The nanobody covers a patch of an OmpA family protein from Bacillaceae that comprises a β-strand near the N terminus, the helical surface beside it and nearby loop residues. All structures described here are models, and every gain, loss or retention of binding is assessed by computation rather than measured.

Target sequence: MLTTDDEEIKIQLPDEILFDHDKSDLKPDAQDTLNELIQSLETLKEDTVIQINGHTDSTGDDQYNMTLSENRAKAIEAYLRQSEKVNHMQISIHGFGETRPIAPNNTEEGKAKNRRVEIVINPK

Starting nanobody: EVQLVESGGGLVQTGDSLRLSCAASGSSSIPDSMAWFRQAPGKQRELVARVWKGGMTAYADFAKVRFTISRDTAKQTVYLQMSSLRPEDTAVYYCAVWIDSSTYWGQGTQVTVSS

Predicted structure:
């Protein structure tokens, strides 16, 4: 159970559990995690709003990172829509590339934290 | 049988930090996920944070900045690091664990934050 009402929940998915380097196709190993996510989303109301936001670290070309992060968010959306209940929810996707860091980009630990997909449930 | 041992609650002041712990025992299976929920008097039980064995995490809005969930798979233990505590964080905090398609709940640990 993720929430009982229209509360905002932020889900963070490290990119390395979902995608290979520079890829936007989901890894086979990602299925277990995404199936658990689907199970949790299916406990929510049908009028649930979901944002899927892709992020990268600051390595490489910023326009490339924008496109990569958007394509990664699209791949996750496509997977989640396999659930009939989730498919009826309002889902939007955004690629932010490197523009929304949550940690410093000057350490490998910070870069790893920035390489993520965030799923925001019932954004405020 | 699965047993959950919660610890780390108590009485603290506004602005203090606490670290909650919940150790799961009695199963050879690694939990699929572990979580903290809380329930204040007269309120519904609400998610605080959840962590899955693959590294996915979920946070309620009130927790996403001030609280951090983590797990130690070797110890089958989930932690909640709570920082910048406020009186509205006063609640009984419950550990929840998902193992072998079953959900297990702790008995709860009281956190009381005074002004």
């Amino acid at each position: 159970m993720l929430t009982t009402d229209d509360e905002e929940i932020k889900i963070q998915l490290p990119d390395e559990i979902l995608f290979d380097h520079d890829k936007s196709d989901l890894k086979p190993d990602a299925q277990d995690t995404l199936n658990e996510l689907i199970q949790s989303l299916e406990t929510l109301k049908e009028d649930t709003v979901i944002q899927i936001n892709g992020h990268t670290d600051s390595t490489g070309d910023d326009q490339y990172n924008m496109t990569l992060s958007e394509n990664r968010a699209k791949a996750i959306e496509a997977y989640l829509r396999q659930s009939e209940k989730v498919n009826h929810m309002q889902i939007s996707i955004h690629g932010f590339g490197e523009t929304r860091p949550i940690a410093p980009n000057n350490t490998e630990e910070g870069k790893a934290k920035n390489r993520r997909v965030e799923i925001v449930i019932n954004p405020k | 049988e699965v047993q959950l041992v919660e610890s780390g609650g108590g009485l603290v002041q506004t602005g203090d930090s606490l670290r909650l712990s919940c150790a799961a025992s009695g199963s050879s299976s690694i939990p699929d996920s572990m979580a903290w929920f809380r329930q204040a008097p007269g309120k519904q039980r609400e998610l605080v944070a959840r962590v899955w064995k693959g590294g996915m995490t979920a946070y309620a809005d009130f927790a996403k900045v001030r609280f951090t969930i983590s797990r130690d798979t070797a110890k089958q233990t989930v932690y909640l690091q709570m920082s910048s505590l406020r009186p509205e964080d006063t609640a009984v905090y419950y550990c929840a664990v998902w193992i072998d398609s079953s959900t297990y709940w702790g008995q709860g640990t009281q956190v009381t934050v005074s002004s």

Numbering runs sequentially along each chain and follows no antibody scheme. In the starting model, CDR2 lies along the target strand, where binder T57, Y59 and framework D61 form backbone hydrogen bonds with target Q12, K10 and E8, respectively. Binder M56 rests among target I11, L13, T33 and L37, while binder W52 lies against target E36 and binder L47 against target L2. All substitutions are in the binder, and each candidate is built from and compared with the running best, initially this design.

W52R sharply decreases predicted affinity. The CDR2 tryptophan lies against target E36 in a helix, and with arginine no reliable complex is obtained. Arginine could in principle pair with the glutamate, so the result suggests that the broad aromatic ring matters more here than a complementary charge.

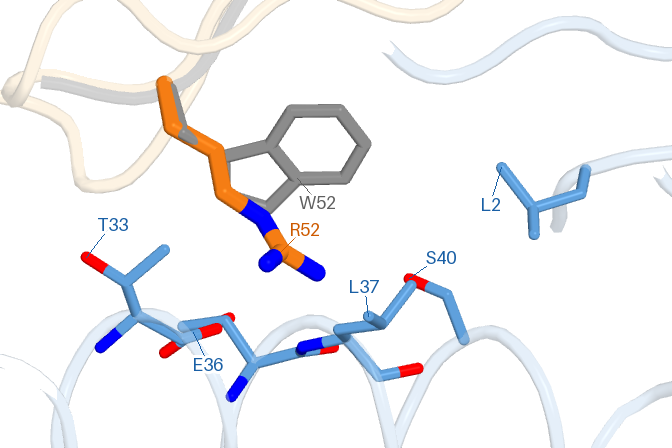
W52R overlaid on the earlier pose near target E36, with the old side chain gray, the new one orange and target residues blue. Each close-up shows one of several predicted models, with close polar atoms joined by dashes; the discussion ignores those that don't recur across predictions.

With G54I+M56I, predicted affinity decreases steeply. Binder G54 only grazes target I17 and T33, whereas M56 fills the largely hydrophobic site between strand and helix. The candidate has no dependable pose. Isoleucine branches close to the backbone and may fit poorly at either CDR2 position, but the two effects cannot be separated.

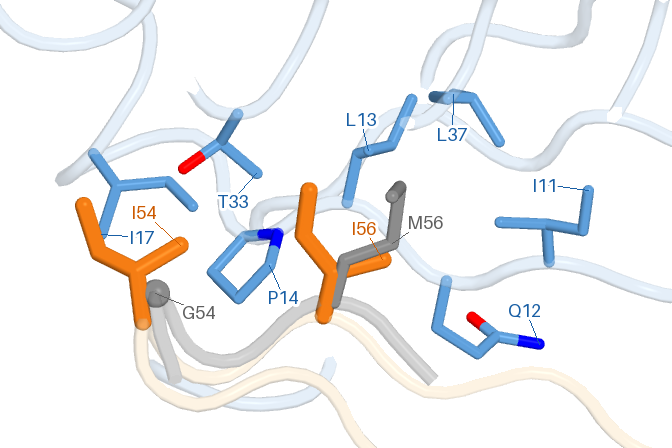
G54I+M56I with target I11, L13, I17, T33 and L37.

A58L+Y59E decreases predicted affinity. Leucine rests against target I9, which alanine only brushes, but glutamate loses the backbone hydrogen bond between binder Y59 and target K10. The binder shifts, gaining hydrogen bonds from its G54 backbone to the helix while its L47 leaves target L2. Either substitution may disturb the strand pairing, and the opposite charges of E59 and K10 yield no salt bridge.

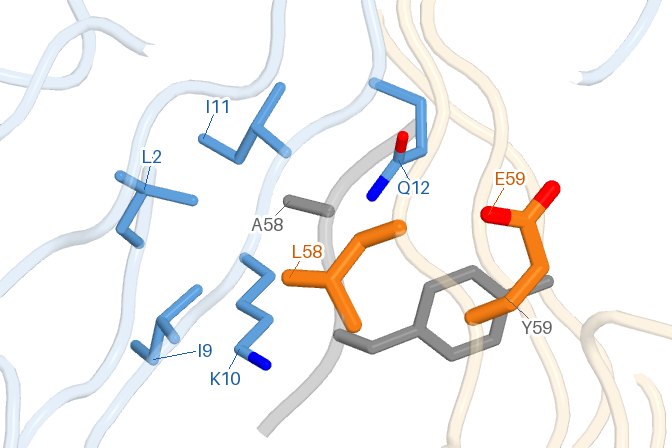
A58L+Y59E with target I9, K10, I11 and Q12.

Predicted affinity also decreases with A58M alone. Methionine packs against target I9 and I11, where alanine makes only slight contact, and binder D32 is no longer close to the like-charged target E36. Both changes look favorable, so the contacts do not explain the loss. One possibility is that a small residue lets the two strands sit closer together.

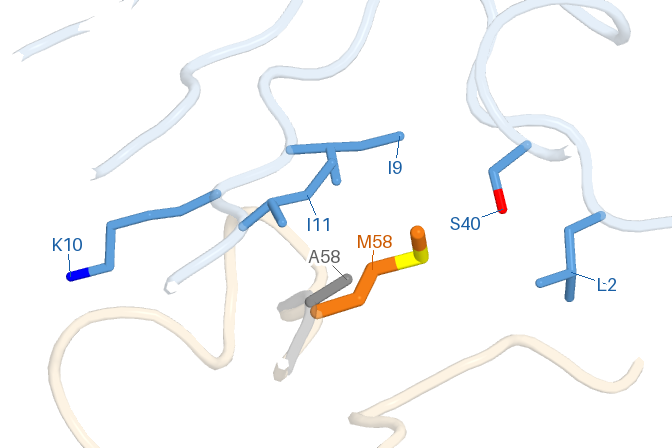
A58M with target L2, I9 and I11.

D32G+G54K leaves predicted affinity essentially unchanged. Glycine removes the CDR1 negative charge near target E36 and makes no steady contact of its own. Lysine at binder position 54 only skims target I17, D29 and T33. A long side chain thus appears to be tolerated there, although opposing effects of the two substitutions could be cancelling.

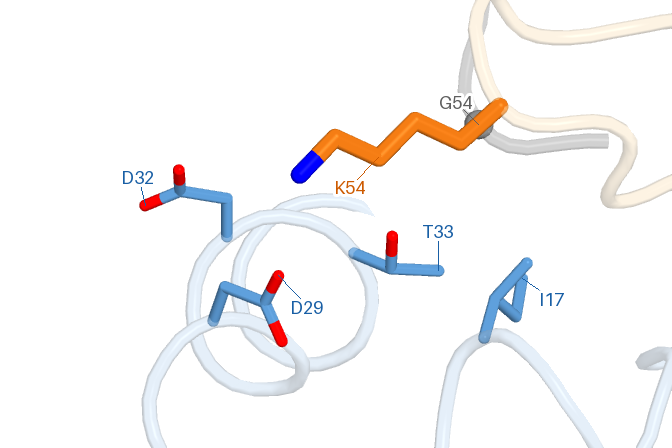
G54K with target I17, D29 and T33.

The single substitution M56T produces a large decrease in predicted affinity. Methionine spans target I11, L13, T33 and L37, and the threonine candidate cannot be placed on the target with confidence. A short, polar, branched side chain probably leaves this hydrophobic site unfilled, which points to M56 as an anchor.

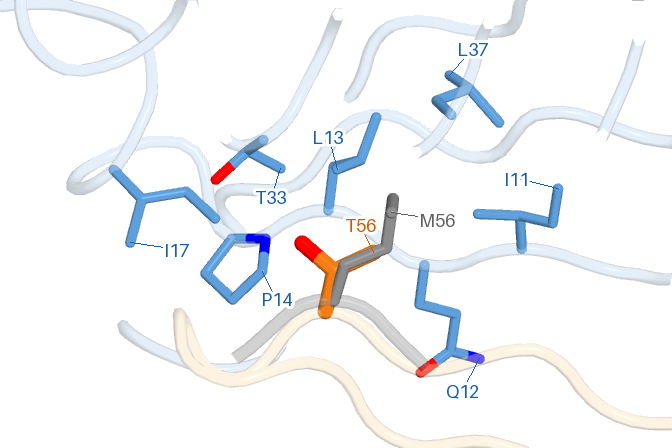
M56T overlaid on the earlier pose, with target I11, L13, T33 and L37.

For I99L, predicted affinity stays about level. Neither isoleucine nor leucine at this CDR3 position makes lasting contact with the target, consistent with a conservative exchange outside the interface.

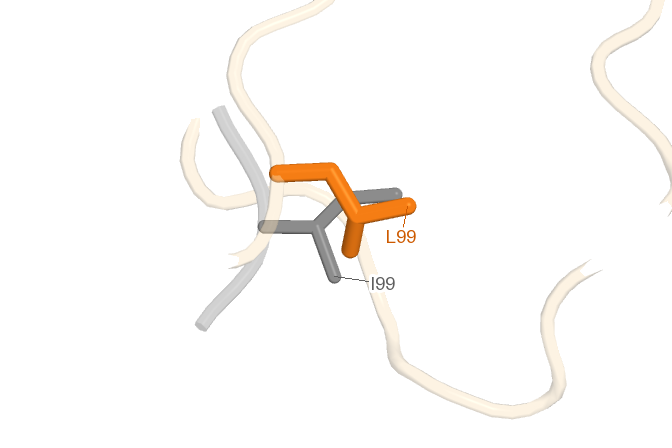
I99L, with no target residue close enough to be drawn.

D32K increases predicted affinity. Aspartate places a negative charge beside target E36, and lysine replaces that repulsion with a salt bridge. Because removing the charge in D32G+G54K has no net effect, the benefit probably comes from the new attraction as well as from any relief of repulsion. This candidate becomes the running best.

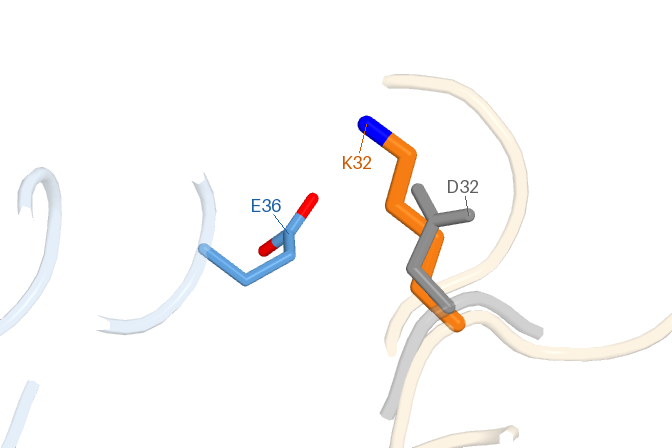
D32K with target E36.

G55L+A58Y causes a pronounced decrease in predicted affinity. Leucine reaches target I17, whereas glycine lies lightly against Q12 and P14, and tyrosine presses on target I9 and I11. The binder moves, and its Y59 and D61 lose their backbone hydrogen bonds to target K10 and E8. The added bulk appears to pry the strands apart, though either substitution could be responsible.

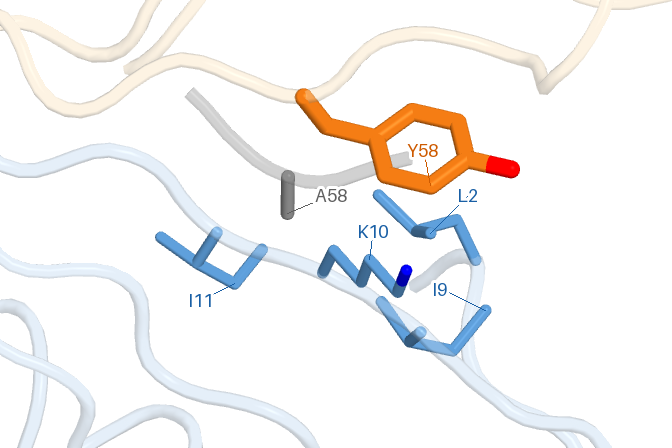
A58Y with target I9, K10 and I11.

Predicted affinity decreases with T57N+W98V. Asparagine keeps the backbone hydrogen bond to target Q12, binder position 98 in CDR3 has no steady target contact before or after, and binder A58 gains packing on target I11. These contacts leave the decrease unexplained. Asparagine favors strand geometry less than threonine does, and removing tryptophan could alter the nanobody's own packing.

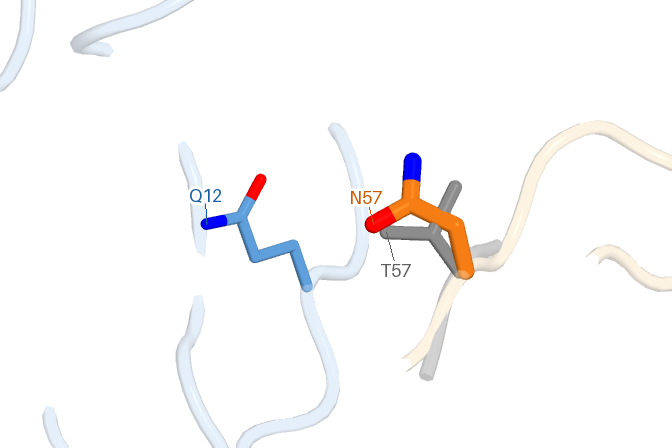
T57N with target Q12.

G55Q+T57F decreases predicted affinity by a wide margin. Glutamine reaches target I17, and phenylalanine adds contact with target P14 while retaining the backbone bond to Q12. However, the pose shifts and the backbone bonds to target K10 and E8 are lost, as with G55L+A58Y. Both candidates replace binder G55, which suggests, without isolating the effect, that the CDR2 turn needs glycine's small size or flexibility.

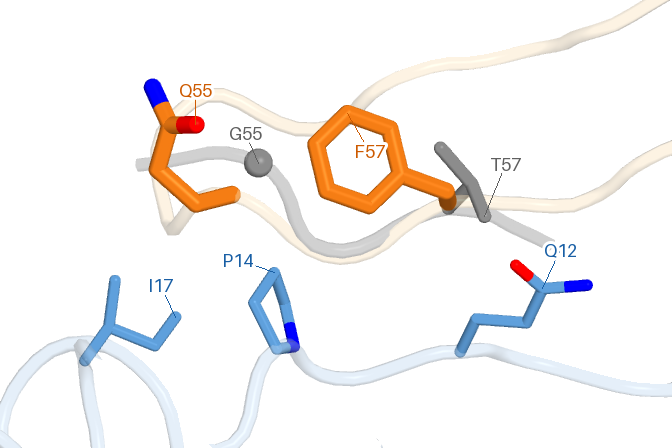
G55Q+T57F with target Q12, P14 and I17.

With T57K+Y59W, predicted affinity increases. Both positions keep their backbone hydrogen bonds, to target Q12 and K10 respectively, and tryptophan adds packing against Q12, although binder K64 loses a salt bridge to target E8. The larger ring may cover the target strand without disturbing the pairing, but its contribution is not separated from that of lysine. Both substitutions join D32K in the running best.

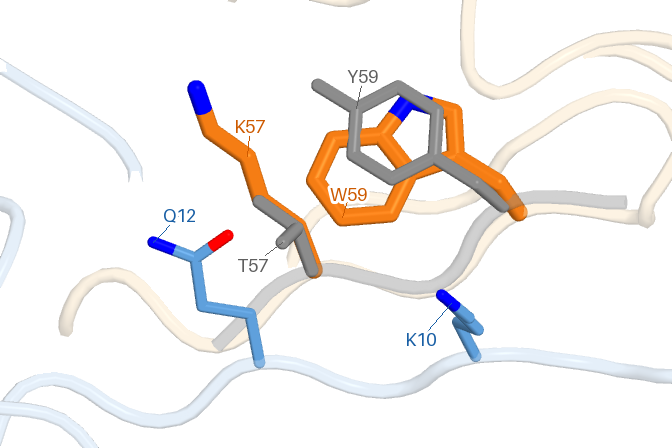
T57K+Y59W with target K10 and Q12.

A large decrease in predicted affinity follows R50K+A58V. Beforehand, binder R50 is in marginal contact with target E36 and S40, and A58 with target I9, K10 and I11. Afterwards, no trustworthy pose is found. Crowding by valine would agree with the other enlargements at position 58, but lysine may also fail to replace arginine despite having the same charge.

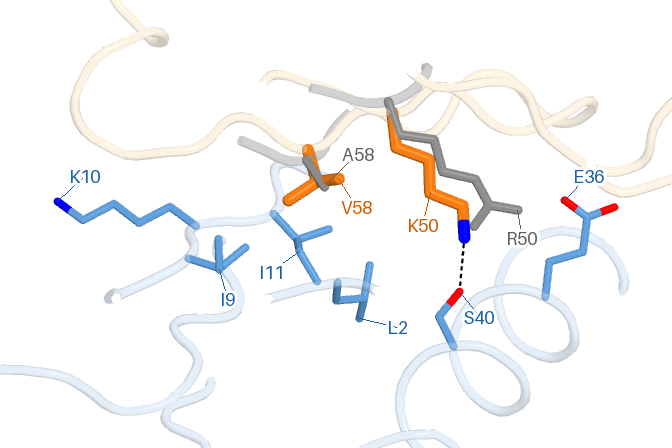
R50K+A58V with target I9, I11, E36 and S40.

M56L+W59Y strongly decreases predicted affinity. In the running best, M56 occupies the hydrophobic site and W59 contacts target K10 and Q12, whereas this candidate gives no convincing complex. Tyrosine at position 59 supports the pose in earlier designs, so leucine is the likelier cause. Hydrophobicity alone seems insufficient at position 56, where the reach and flexibility of an unbranched chain may matter.

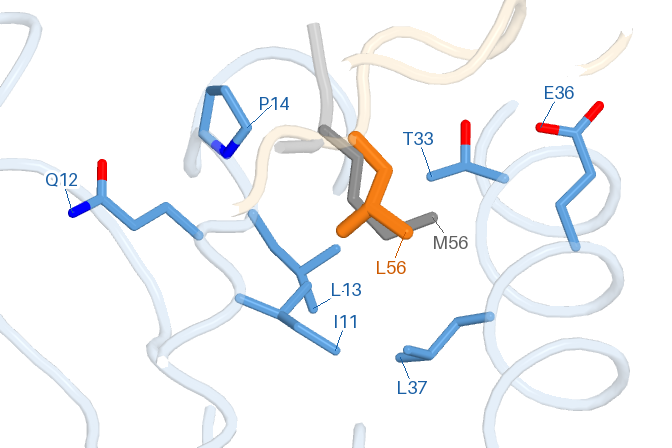
M56L with target I11, L13, T33 and L37.

Under K32M+W59D, predicted affinity decreases greatly. Methionine rests on target E36 and Q39 but cannot form lysine's salt bridge. Aspartate loses both the backbone bond to target K10 and the packing on Q12. The binder shifts, and its D61 gives up a backbone bond to target E8 and a salt bridge to target K124. As in A58L+Y59E, an acidic residue at position 59 accompanies weakened strand pairing, though neither candidate tests it alone.

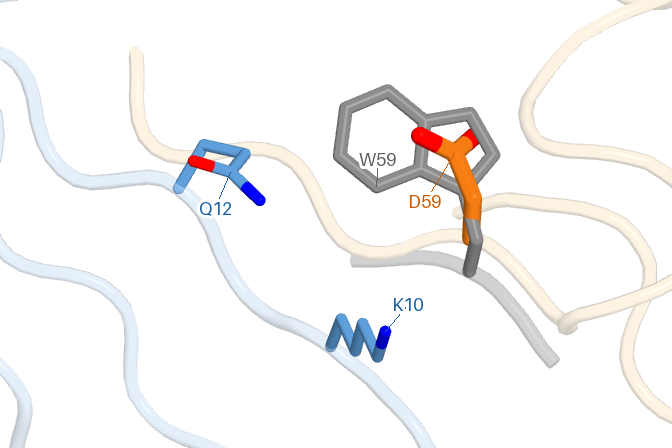
W59D with target K10 and Q12.

G54S has no appreciable effect on predicted affinity. Serine packs against target T33 and hydrogen-bonds to it, whereas glycine only grazes target I17. The new bond may merely repay the cost of taking these polar groups out of water, and the running best keeps glycine.

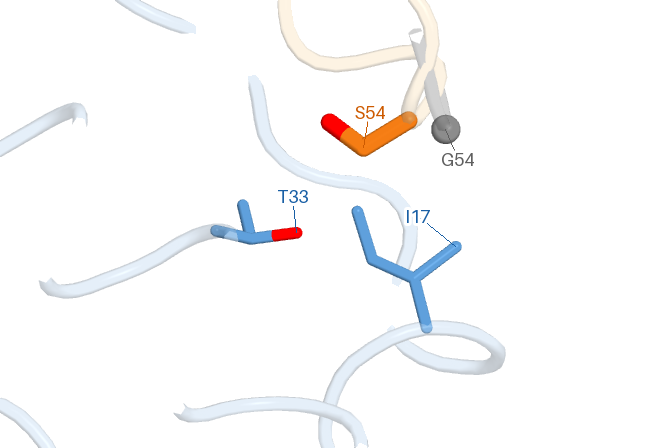
G54S with target I17 and T33.

G54A+K57T increases predicted affinity. Alanine lightly touches target T33 as well as I17, and the restored threonine keeps the backbone bond to target Q12. Such small contact changes do not account for the gain. Alanine may steady the turn and threonine may favor the strand, but neither is tested alone. The candidate becomes the running best, and its success without K57 shows that this lysine is dispensable in the models.

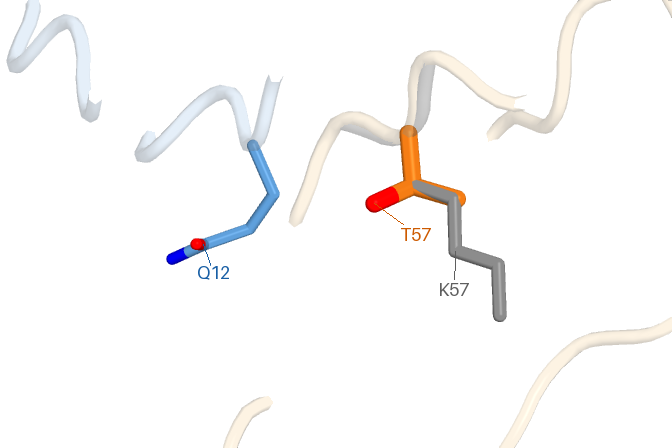
K57T with target Q12.

Predicted affinity decreases with M56F. Phenylalanine retains contact with target L13 and T33 but trades I11 and L37 for I17, L18 and L34. Binder A54 settles against target T33, while the salt bridge from binder K32 to target E36 and the packing of binder L47 on target L2 disappear. The rigid ring seems to sit differently in the site, at the expense of contacts elsewhere.

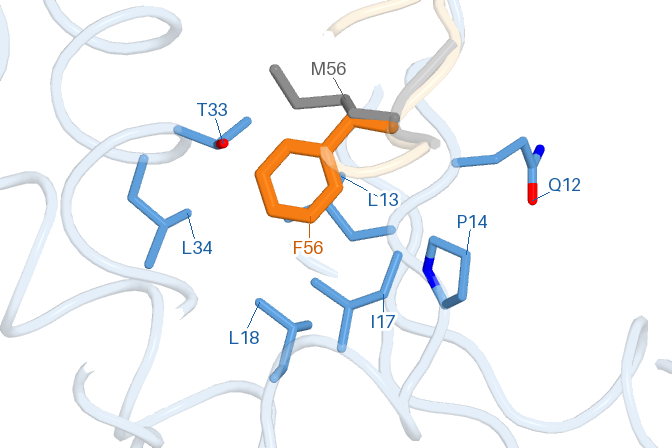
M56F with target L13, I17, L18, T33 and L34.

R50N+W59L brings a steep decrease in predicted affinity. Asparagine retains arginine's faint contact with target M1 but not with S40, and leucine preserves the backbone bond to target K10. Binder A54 and W98 gain packing on target T33 and Q39, respectively, but binder K32 loses its salt bridge to target E36. Loss of that bridge, of the aromatic ring or of arginine's charge near the acidic helix could each contribute.

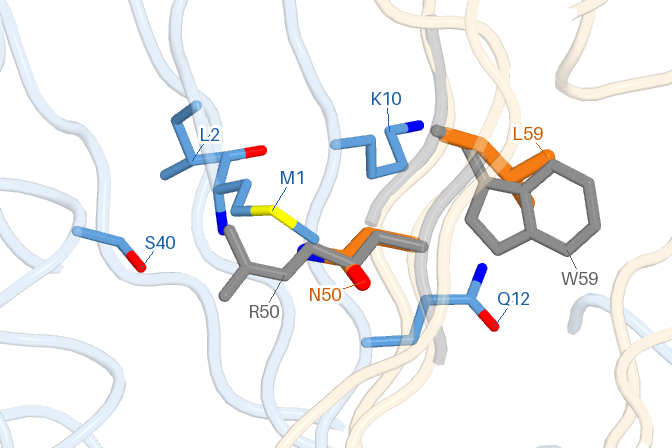
R50N+W59L with target M1, K10, Q12 and S40.

The best design overall is the G54A+K57T candidate, which differs from the start by D32K+G54A+Y59W. Its predicted affinity is much higher than that of the starting nanobody, and its interface is modelled with confidence.

Final nanobody: EVQLVESGGGLVQTGDSLRLSCAASGSSSIPKSMAWFRQAPGKQRELVARVWKAGMTAWADFAKVRFTISRDTAKQTVYLQMSSLRPEDTAVYYCAVWIDSSTYWGQGTQVTVSS

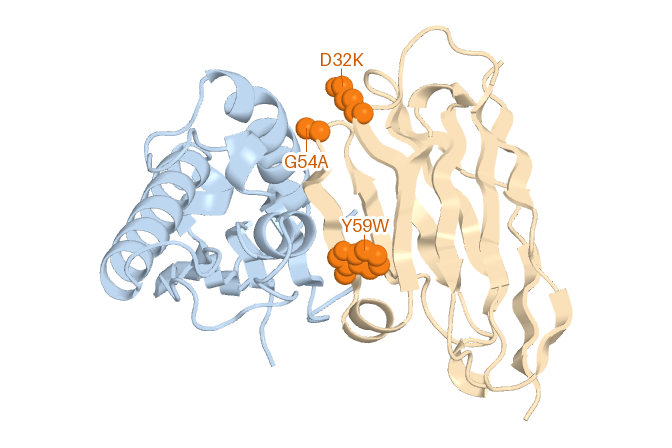
The final complex, with the target pale blue, the binder pale orange and side chains that differ from the start as orange spheres.

On this target, the predictions favor a binder that pairs with the exposed strand and anchors in the hydrophobic site beside it. Methionine is the preferred anchor at binder position 56, contacting target I11, L13, T33 and L37, and the branched or aromatic replacements tried all accompany lower predicted affinity. Target E36 is best met by lysine at position 32 and tryptophan at position 52. Along the strand, threonine at 57 and an aromatic residue at 59, tryptophan in the best design, maintain backbone bonds to target Q12 and K10. Framework F37, L47 and W105 supply hydrophobic contact with target M1, L2 and I9, but these binder positions are not varied.

The models also favor a small alanine at position 58 and, on evidence from paired substitutions only, glycine at 55 and arginine at 50. Position 54 is more permissive, with alanine in the best design. The changes to avoid are arginine at 52, added bulk at 55 or 58 and acidic residues at 32 or 59, along with any side chain that gains local contact at the cost of the strand pairing or the salt bridge to target E36.